# Redesigning a minibinder against a DUF6650 family protein

## The starting design

The target was a DUF6650 family protein from Streptosporangiaceae, or possibly one domain of it.

Target sequence: MGRIPYEITGISTSLFGIQWQKKDTDRKIAHEVIIFLEDRRLLFGDRHVDDEAHCVQSAIQIRAFITEQLKRHKMGRELCLALKAMRSACRHFVDVAGPQGENFGYRMGPIGANRFGLALGDLRAQMGFYIATIATQYKIEVDDDLSTILPPPPKDEDGDPSWLPGFGGQQGDS

Starting binder, 67 residues: KRIIYDEPEAINQIFSWLDRALDNNGPNLKRVLEIIKDLLEIYKDSNPEAAKQLKKMIKRAKKLIKR

Predicted starting complex, target first:
Amino acid sequence: MGRIPYEITGISTSLFGIQWQKKDTDRKIAHEVIIFLEDRRLLFGDRHVDDEAHCVQSAIQIRAFITEQLKRHKMGRELCLALKAMRSACRHFVDVAGPQGENFGYRMGPIGANRFGLALGDLRAQMGFYIATIATQYKIEVDDDLSTILPPPPKDEDGDPSWLPGFGGQQGDS
Amino acid sequence: KRIIYDEPEAINQIFSWLDRALDNNGPNLKRVLEIIKDLLEIYKDSNPEAAKQLKKMIKRAKKLIKR
Repeated sequence: MGRIPYEITGISTSLFGIQWQKKDTDRKIAHEVIIFLEDRRLLFGDRHVDDEAHCVQSAIQIRAFITEQLKRHKMGRELCLALKAMRSACRHFVDVAGPQGENFGYRMGPIGANRFGLALGDLRAQMGFYIATIATQYKIEVDDDLSTILPPPPKDEDGDPSWLPGFGGQQGDS
Repeated sequence: KRIIYDEPEAINQIFSWLDRALDNNGPNLKRVLEIIKDLLEIYKDSNPEAAKQLKKMIKRAKKLIKR
């Protein structure tokens, strides 16, 4: 009198196929997000290139794009949390700067310019870690410009990191 | 182009840089802590070894901030 063993092997095979499809779908979503971010000078442009209002507008555009991806697609937990972390970082940047950058900029003089630079550096560091996590998870290449904010940062000519956590970007060429 | 692998080596490189941020004990410790917490939530169920490392970093970061 024997009993048939439970069908663990068959269930595992079916779950393996489902996991592969979810990973491939998530990779495509992550790739589209990274392509969008590669076109955001907010994340990697020269510190003196864009004004504060344009940076805030770009952060709002990132938030809107991420929200649309979250609404349009079902995705795995890891990608969903990474996108939400990115959106939250952008939200905090806009909160600090004001919705038109009015909390910084020329109205505030040199103090405002310094606070903007610190806030921008903080955003770039946070985004760099979240982008690196996604790129690692889904084996996505990042272009040269956006890659400058990814840990570990690129090395300068002396072999030192081009930026350090907590210091913002370092000066460029000597 | 930079290629970041999804192998343990790539994750270890990311975590090494978080460790370095903690070692610098700079003004951004609260931001570093937030990043570590976010990565813990991302890895919590899918990579227990990474989650273990991130939990240790959280304890260290909280101690440094409290000082």

All structures and binding outcomes here were computed, not measured.

The binder met the target with an N-terminal loop and two helices. The loop ran along target K139 to D144. From the first helix, I14, W17 and L18 gathered around target F129, while the second helix crossed target Q126, Y130 and T133 and formed salt bridges to D122 and R77. Throughout, substitutions belong to the binder and their contact partners to the target.

## Round 1: I35V

I35, in the second helix, lay against target Q126, F129 and Y130. Judged against the starting design, the valine variant's predicted hold was firmer, and it became the running best.

Valine kept the same partners with one carbon fewer. The contacts do not explain the gain, though a smaller nonpolar side chain may have fitted more comfortably.

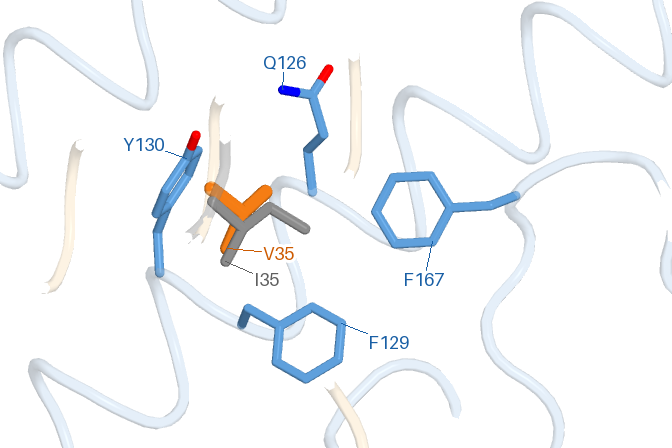
I35V beside target Q126, F129, Y130 and F167, with the old side chain gray, the new one orange and target residues blue. In every panel, a dashed line is a polar contact in that particular model; the text counts only contacts that most of the models share.

## Round 2: I4L + A10M + I14M

Loop residue I4 touched target E141. In the first helix, A10 touched T136, and I14 met F129 and A132. Predicted affinity increased relative to the running best, and all three substitutions were carried forward.

L4 added target K139, M10 added A132, L150 and P151, and M14 added T133 and P151. The long, flexible methionines probably covered this largely nonpolar surface more fully, although no substitution can be credited alone. In this model, binder V35 lay against Q126, F129 and F167.

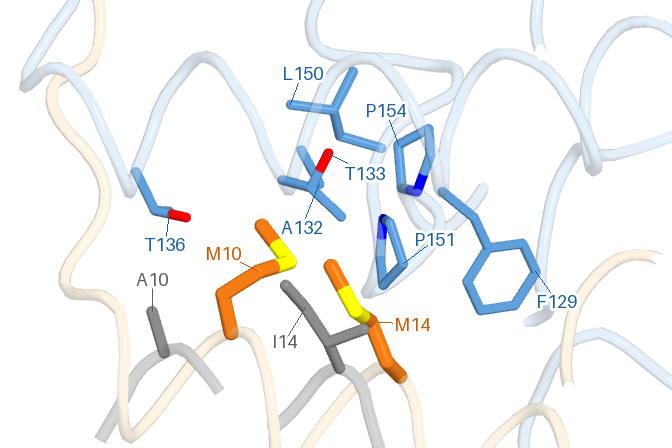
I14M and A10M among target F129, A132, T133, T136, L150 and P151.

## Round 3: N28R

N28, between the helices, hydrogen-bonded to target D122. Carrying N28R, the binder was essentially unchanged in predicted binding, and the running best stood.

Arginine formed a salt bridge to D122, perhaps merely trading one polar interaction for another of similar worth.

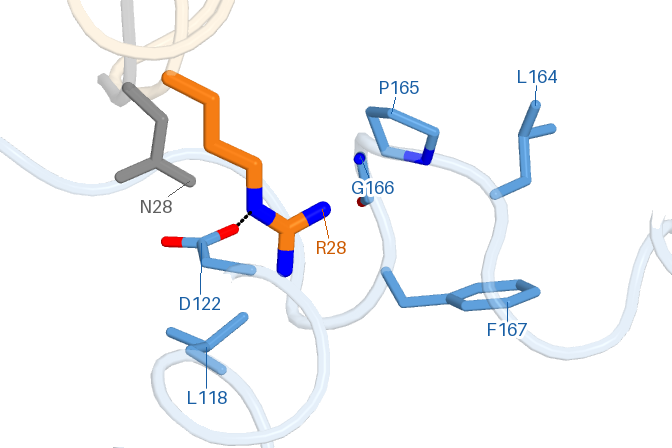
N28R near target L118, D122 and F167.

## Round 4: N28R + D45E + R67Q

Besides N28 at target D122, this round changed D45, which grazed R77, and R67, which had no lasting partner. According to the prediction, the variant bound much like the running best, so it was set aside.

The D122 salt bridge returned, while E45 and Q67 stayed peripheral, which probably limited their influence.

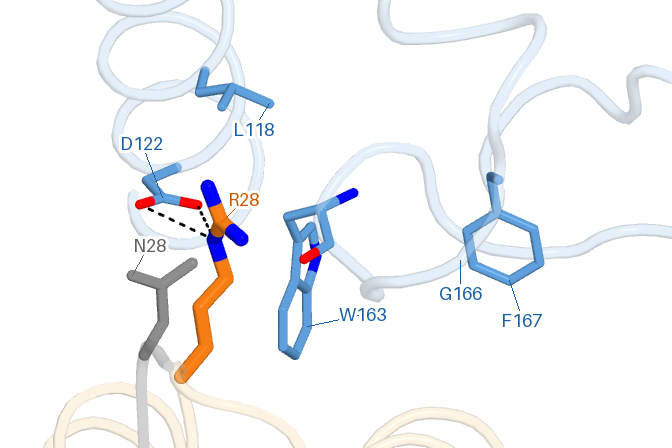
N28R near target D122, W163 and F167.

## Round 5: I3A + E7A + V35K

I3 hydrogen-bonded backbone to backbone with target V142, E7 touched T136, and V35 sat against Q126, F129 and F167. The variant's predicted hold was far looser than that of the running best, and it was discarded.

The model could not place it reliably. A long, charged lysine among aromatic rings is a plausible cause, but the alanines may have contributed.

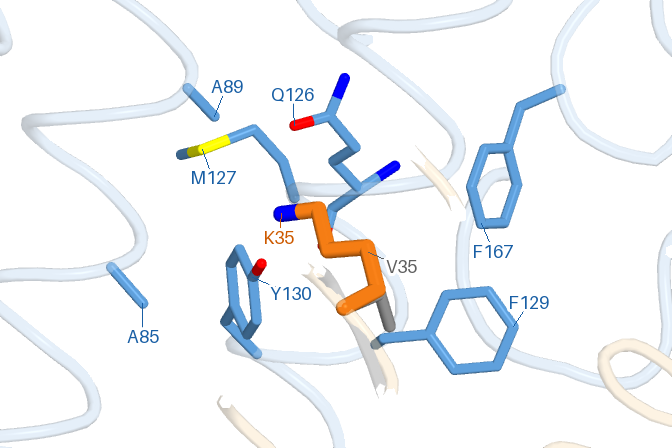
V35K, laid onto the earlier design's pose, near target Q126, F129, Y130 and F167.

## Round 6: R2I + N24R + R31E

R2 formed salt bridges with target E38 and E141, N24 touched Q170, and R31 rested against H92 and F167. Predicted affinity fell sharply relative to the running best, which was retained.

No dependable binding arrangement emerged. Isoleucine cannot form salt bridges, and E31 would bring negative charge near target D122; either could have mattered, as could N24R.

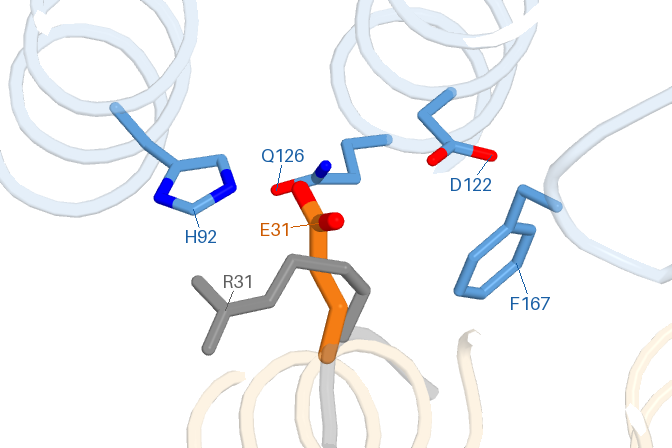
R31E, laid onto the earlier design's pose, near target H92, D122, Q126 and F167.

## Round 7: L4R + E7S + M14E

L4 touched target K139 and E141, E7 touched T136, and M14 nestled among F129, A132, T133 and P151. Carrying these substitutions, the binder was severely impaired in predicted binding, and they were dropped.

R4 gained a salt bridge to E141 and E14 a hydrogen bond to T133, while S7 scarcely reached T136. The binder shifted, and its M10 lost A132 and L150. Burying a carboxylate in a nonpolar patch may have cost more than the new bonds repaid.

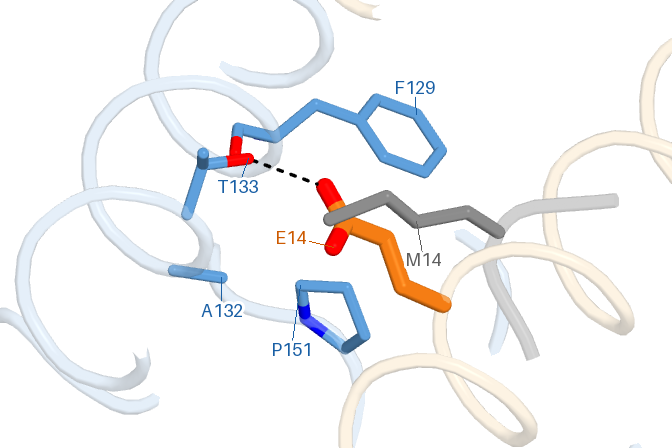
M14E among target F129, A132, T133 and P151.

## Round 8: R31M

R31, early in the second helix, leaned on target H92 and F167. The methionine variant was predicted to bind about as well as the running best and was not adopted.

M31 turned to D122 and Q126 instead. A positive charge therefore seemed dispensable here.

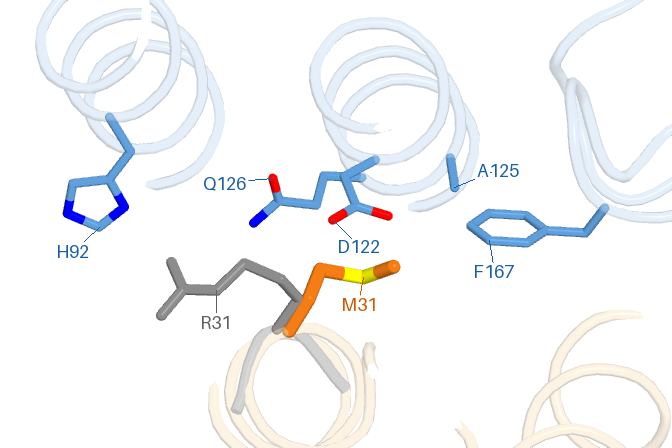
R31M near target H92, D122, Q126 and F167.

## Round 9: E7K + A21G + D38R

E7 touched target T136, A21 had no persistent partner, and D38 lay against A85 while hydrogen-bonding to Y130. Against the running best, the modelled hold was much looser, and the variant was discarded.

K7 hydrogen-bonded to Q137. R38 exchanged the Y130 hydrogen bond for one to S88 and approached the positively charged target R91. Repulsion may have hurt, and glycine may also have destabilized the first helix.

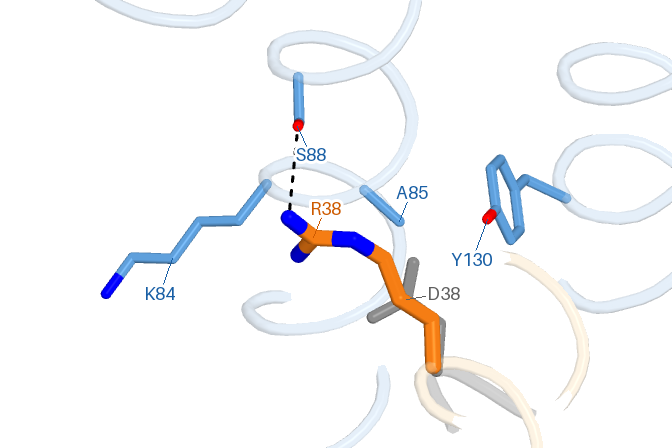
D38R near target K84, A85, S88 and Y130.

## Round 10: K1I + L18F + V35A

K1 made a backbone hydrogen bond to target D144, L18 touched F129, and V35 contacted Q126, F129 and F167. Computed affinity decreased greatly, leaving the running best in place.

I1 and F18 kept their predecessors' contacts, but A35 lost F129 and F167 and only brushed Q126 and Y130. Alanine probably underfilled the site, although the bulkier F18 could share responsibility.

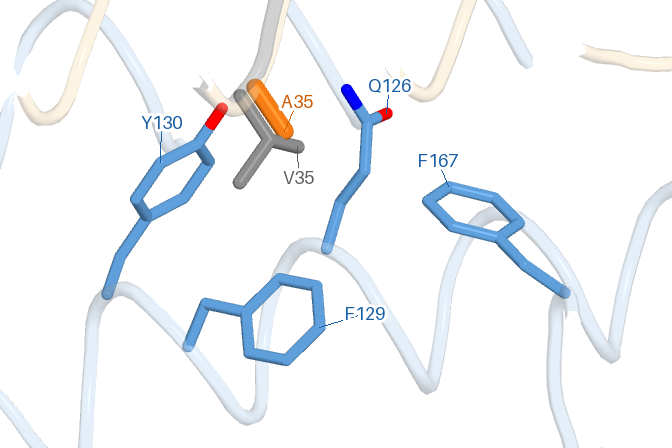
V35A near target Q126, F129, Y130 and F167.

## Round 11: K1S

K1 held target D144 through its backbone. Carrying K1S, the binder matched the running best in predicted binding and did not replace it.

Serine preserved that bond and added another to D144. At a chain end, competition from water may leave such an addition worth little.

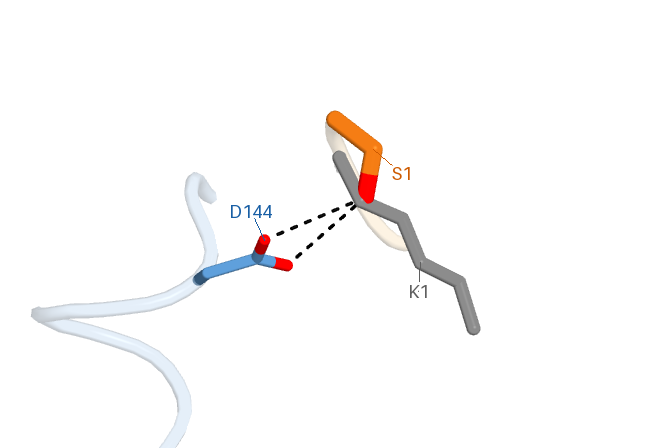
K1S beside target D144.

## Round 12: I3L + D6S + R31M

I3 paired with the backbone of target V142, D6 skimmed T136, and R31 touched H92 and F167. According to the prediction, the variant bound no differently from the running best, which stayed.

L3 retained the backbone bond, S6 remained marginal, and M31 again met D122 and Q126. Backbone pairing can accommodate different side chains, which may explain the tolerance at position 3.

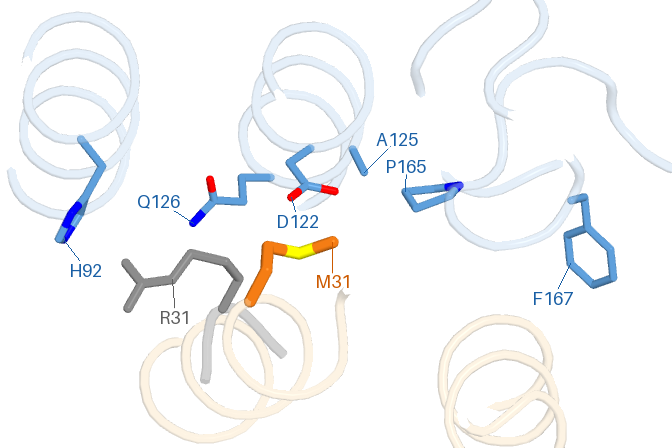
R31M near target H92, D122, Q126 and F167.

## Round 13: K1R + R20A + R31M

K1 bonded to the backbone of target D144, R20 touched Q170, and R31 touched H92 and F167. The predicted hold was neither firmer nor looser, so the running best remained.

R1 added a salt bridge to D144, A20 gave up Q170, and M31 reached D122, Q126 and P165. These changes were either minor or offset one another.

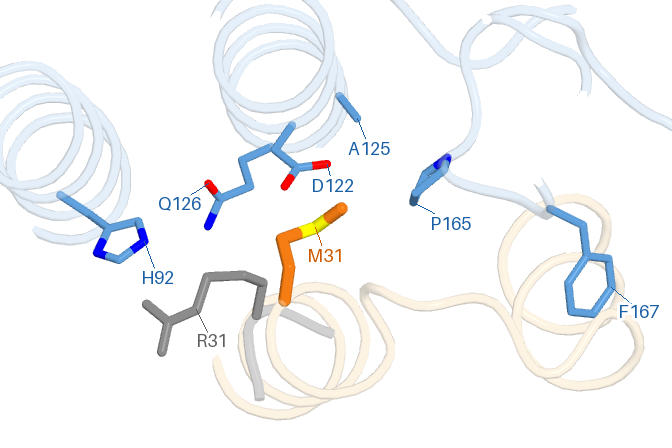
R31M near target H92, D122, Q126, P165 and F167.

## Round 14: Y5F + E7Q + R20N

Y5 lay against target V142 and L150, E7 against T136, and R20 against Q170. Predicted affinity roughly matched the running best, and none of the substitutions was kept.

F5 retained its nonpolar partners and added S147, suggesting that the tyrosine hydroxyl was unnecessary. Q7 hydrogen-bonded to Q137, and N20 moved to W163, without evident net benefit.

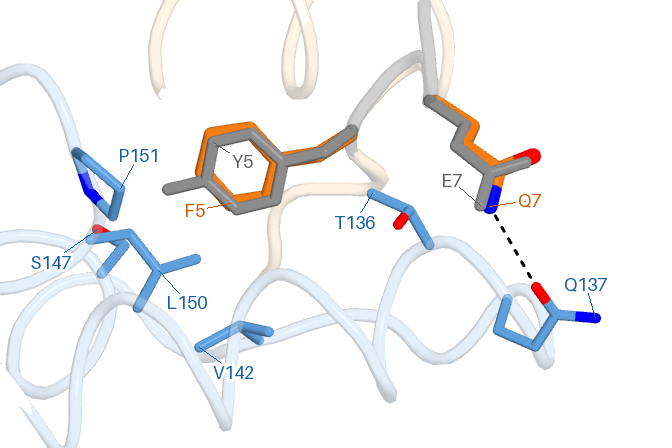
Y5F and E7Q near target T136, Q137, V142, S147 and L150.

## Round 15: A21F

A21, in the first helix, made no consistent target contact. Carrying A21F, the binder was effectively unchanged in modelled binding, and alanine was retained.

F21 reached target F129, W163 and F167, but binder W17 lost F129. One aromatic contact may simply have displaced another.

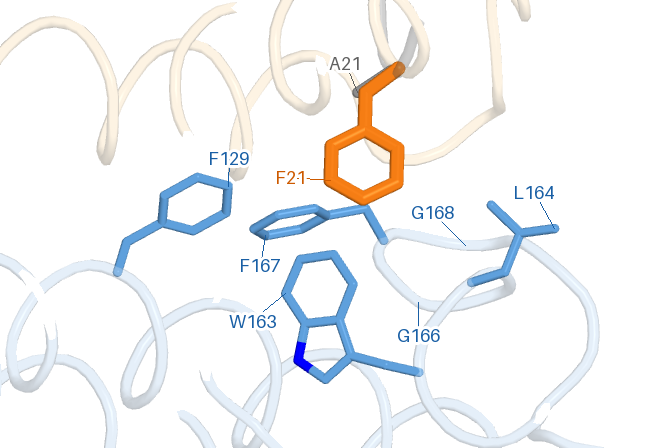
A21F among target F129, W163, L164 and F167.

## Round 16: V35W

V35 occupied the space beside target Q126, F129 and F167. The tryptophan variant was predicted to bind far worse than the running best and was discarded.

Its position on the target could not be established with confidence. As the only substitution, tryptophan accounted for the loss, probably because its double ring was too large for the site.

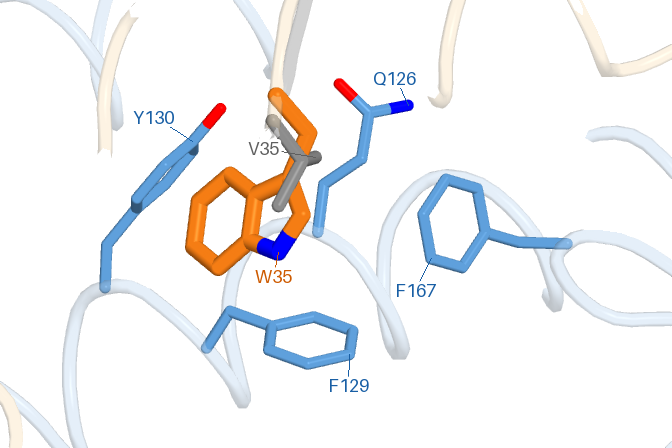
V35W, laid onto the earlier design's pose, near target Q126, F129, Y130 and F167.

## Round 17: D45E

D45, in the second helix, only just reached target R77. The variant's predicted hold was about as firm as that of the running best, which was kept.

The longer glutamate made fuller contact with R77 but formed no salt bridge, and binder I42 lost T133. Reaching further at this edge apparently offered little.

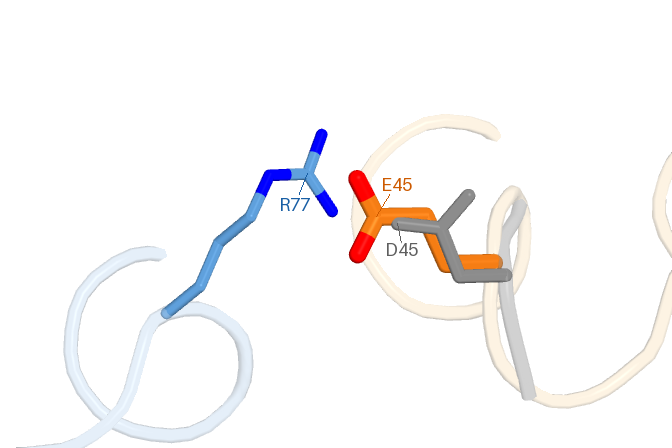
D45E beside target R77.

## The resulting design

The best design came from round 2 and carried I4L + A10M + I14M + I35V. It was predicted to bind better than the start, with a confidently modelled interface.

Final sequence: KRILYDEPEMINQMFSWLDRALDNNGPNLKRVLEVIKDLLEIYKDSNPEAAKQLKKMIKRAKKLIKR

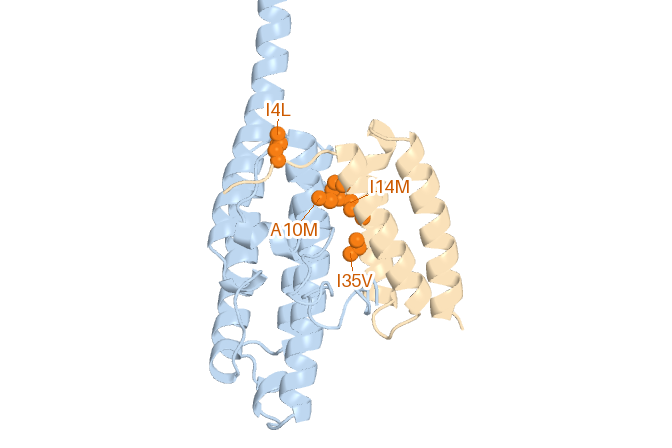
The final complex, with the target pale blue, the binder pale orange and side chains that differ from the start as orange spheres.

## What this target wants from a binder

The predictions favor well-fitted nonpolar side chains around target F129. At binder position 35, valine surpassed isoleucine, tryptophan was strongly disfavored, and variants containing alanine or lysine fared badly. Methionines at 10 and 14, introduced together with L4, covered target A132, T133, T136, L150 and P151, while binder W17 and L18 flanked F129.

Around this core, the favored design paired the backbone of binder positions 1 and 3 with target D144 and V142. It also kept binder R2 against target E38 and E141, and binder D38 hydrogen-bonded to target Y130. Variants removing R2, or placing glutamate at 14 or 31 or arginine at 38, had much weaker predicted binding, so these changes are best avoided, although each came with other substitutions.

Binder positions 1, 21, 28, 31 and 45 each tolerated a replacement, but extra contacts there brought no predicted gain.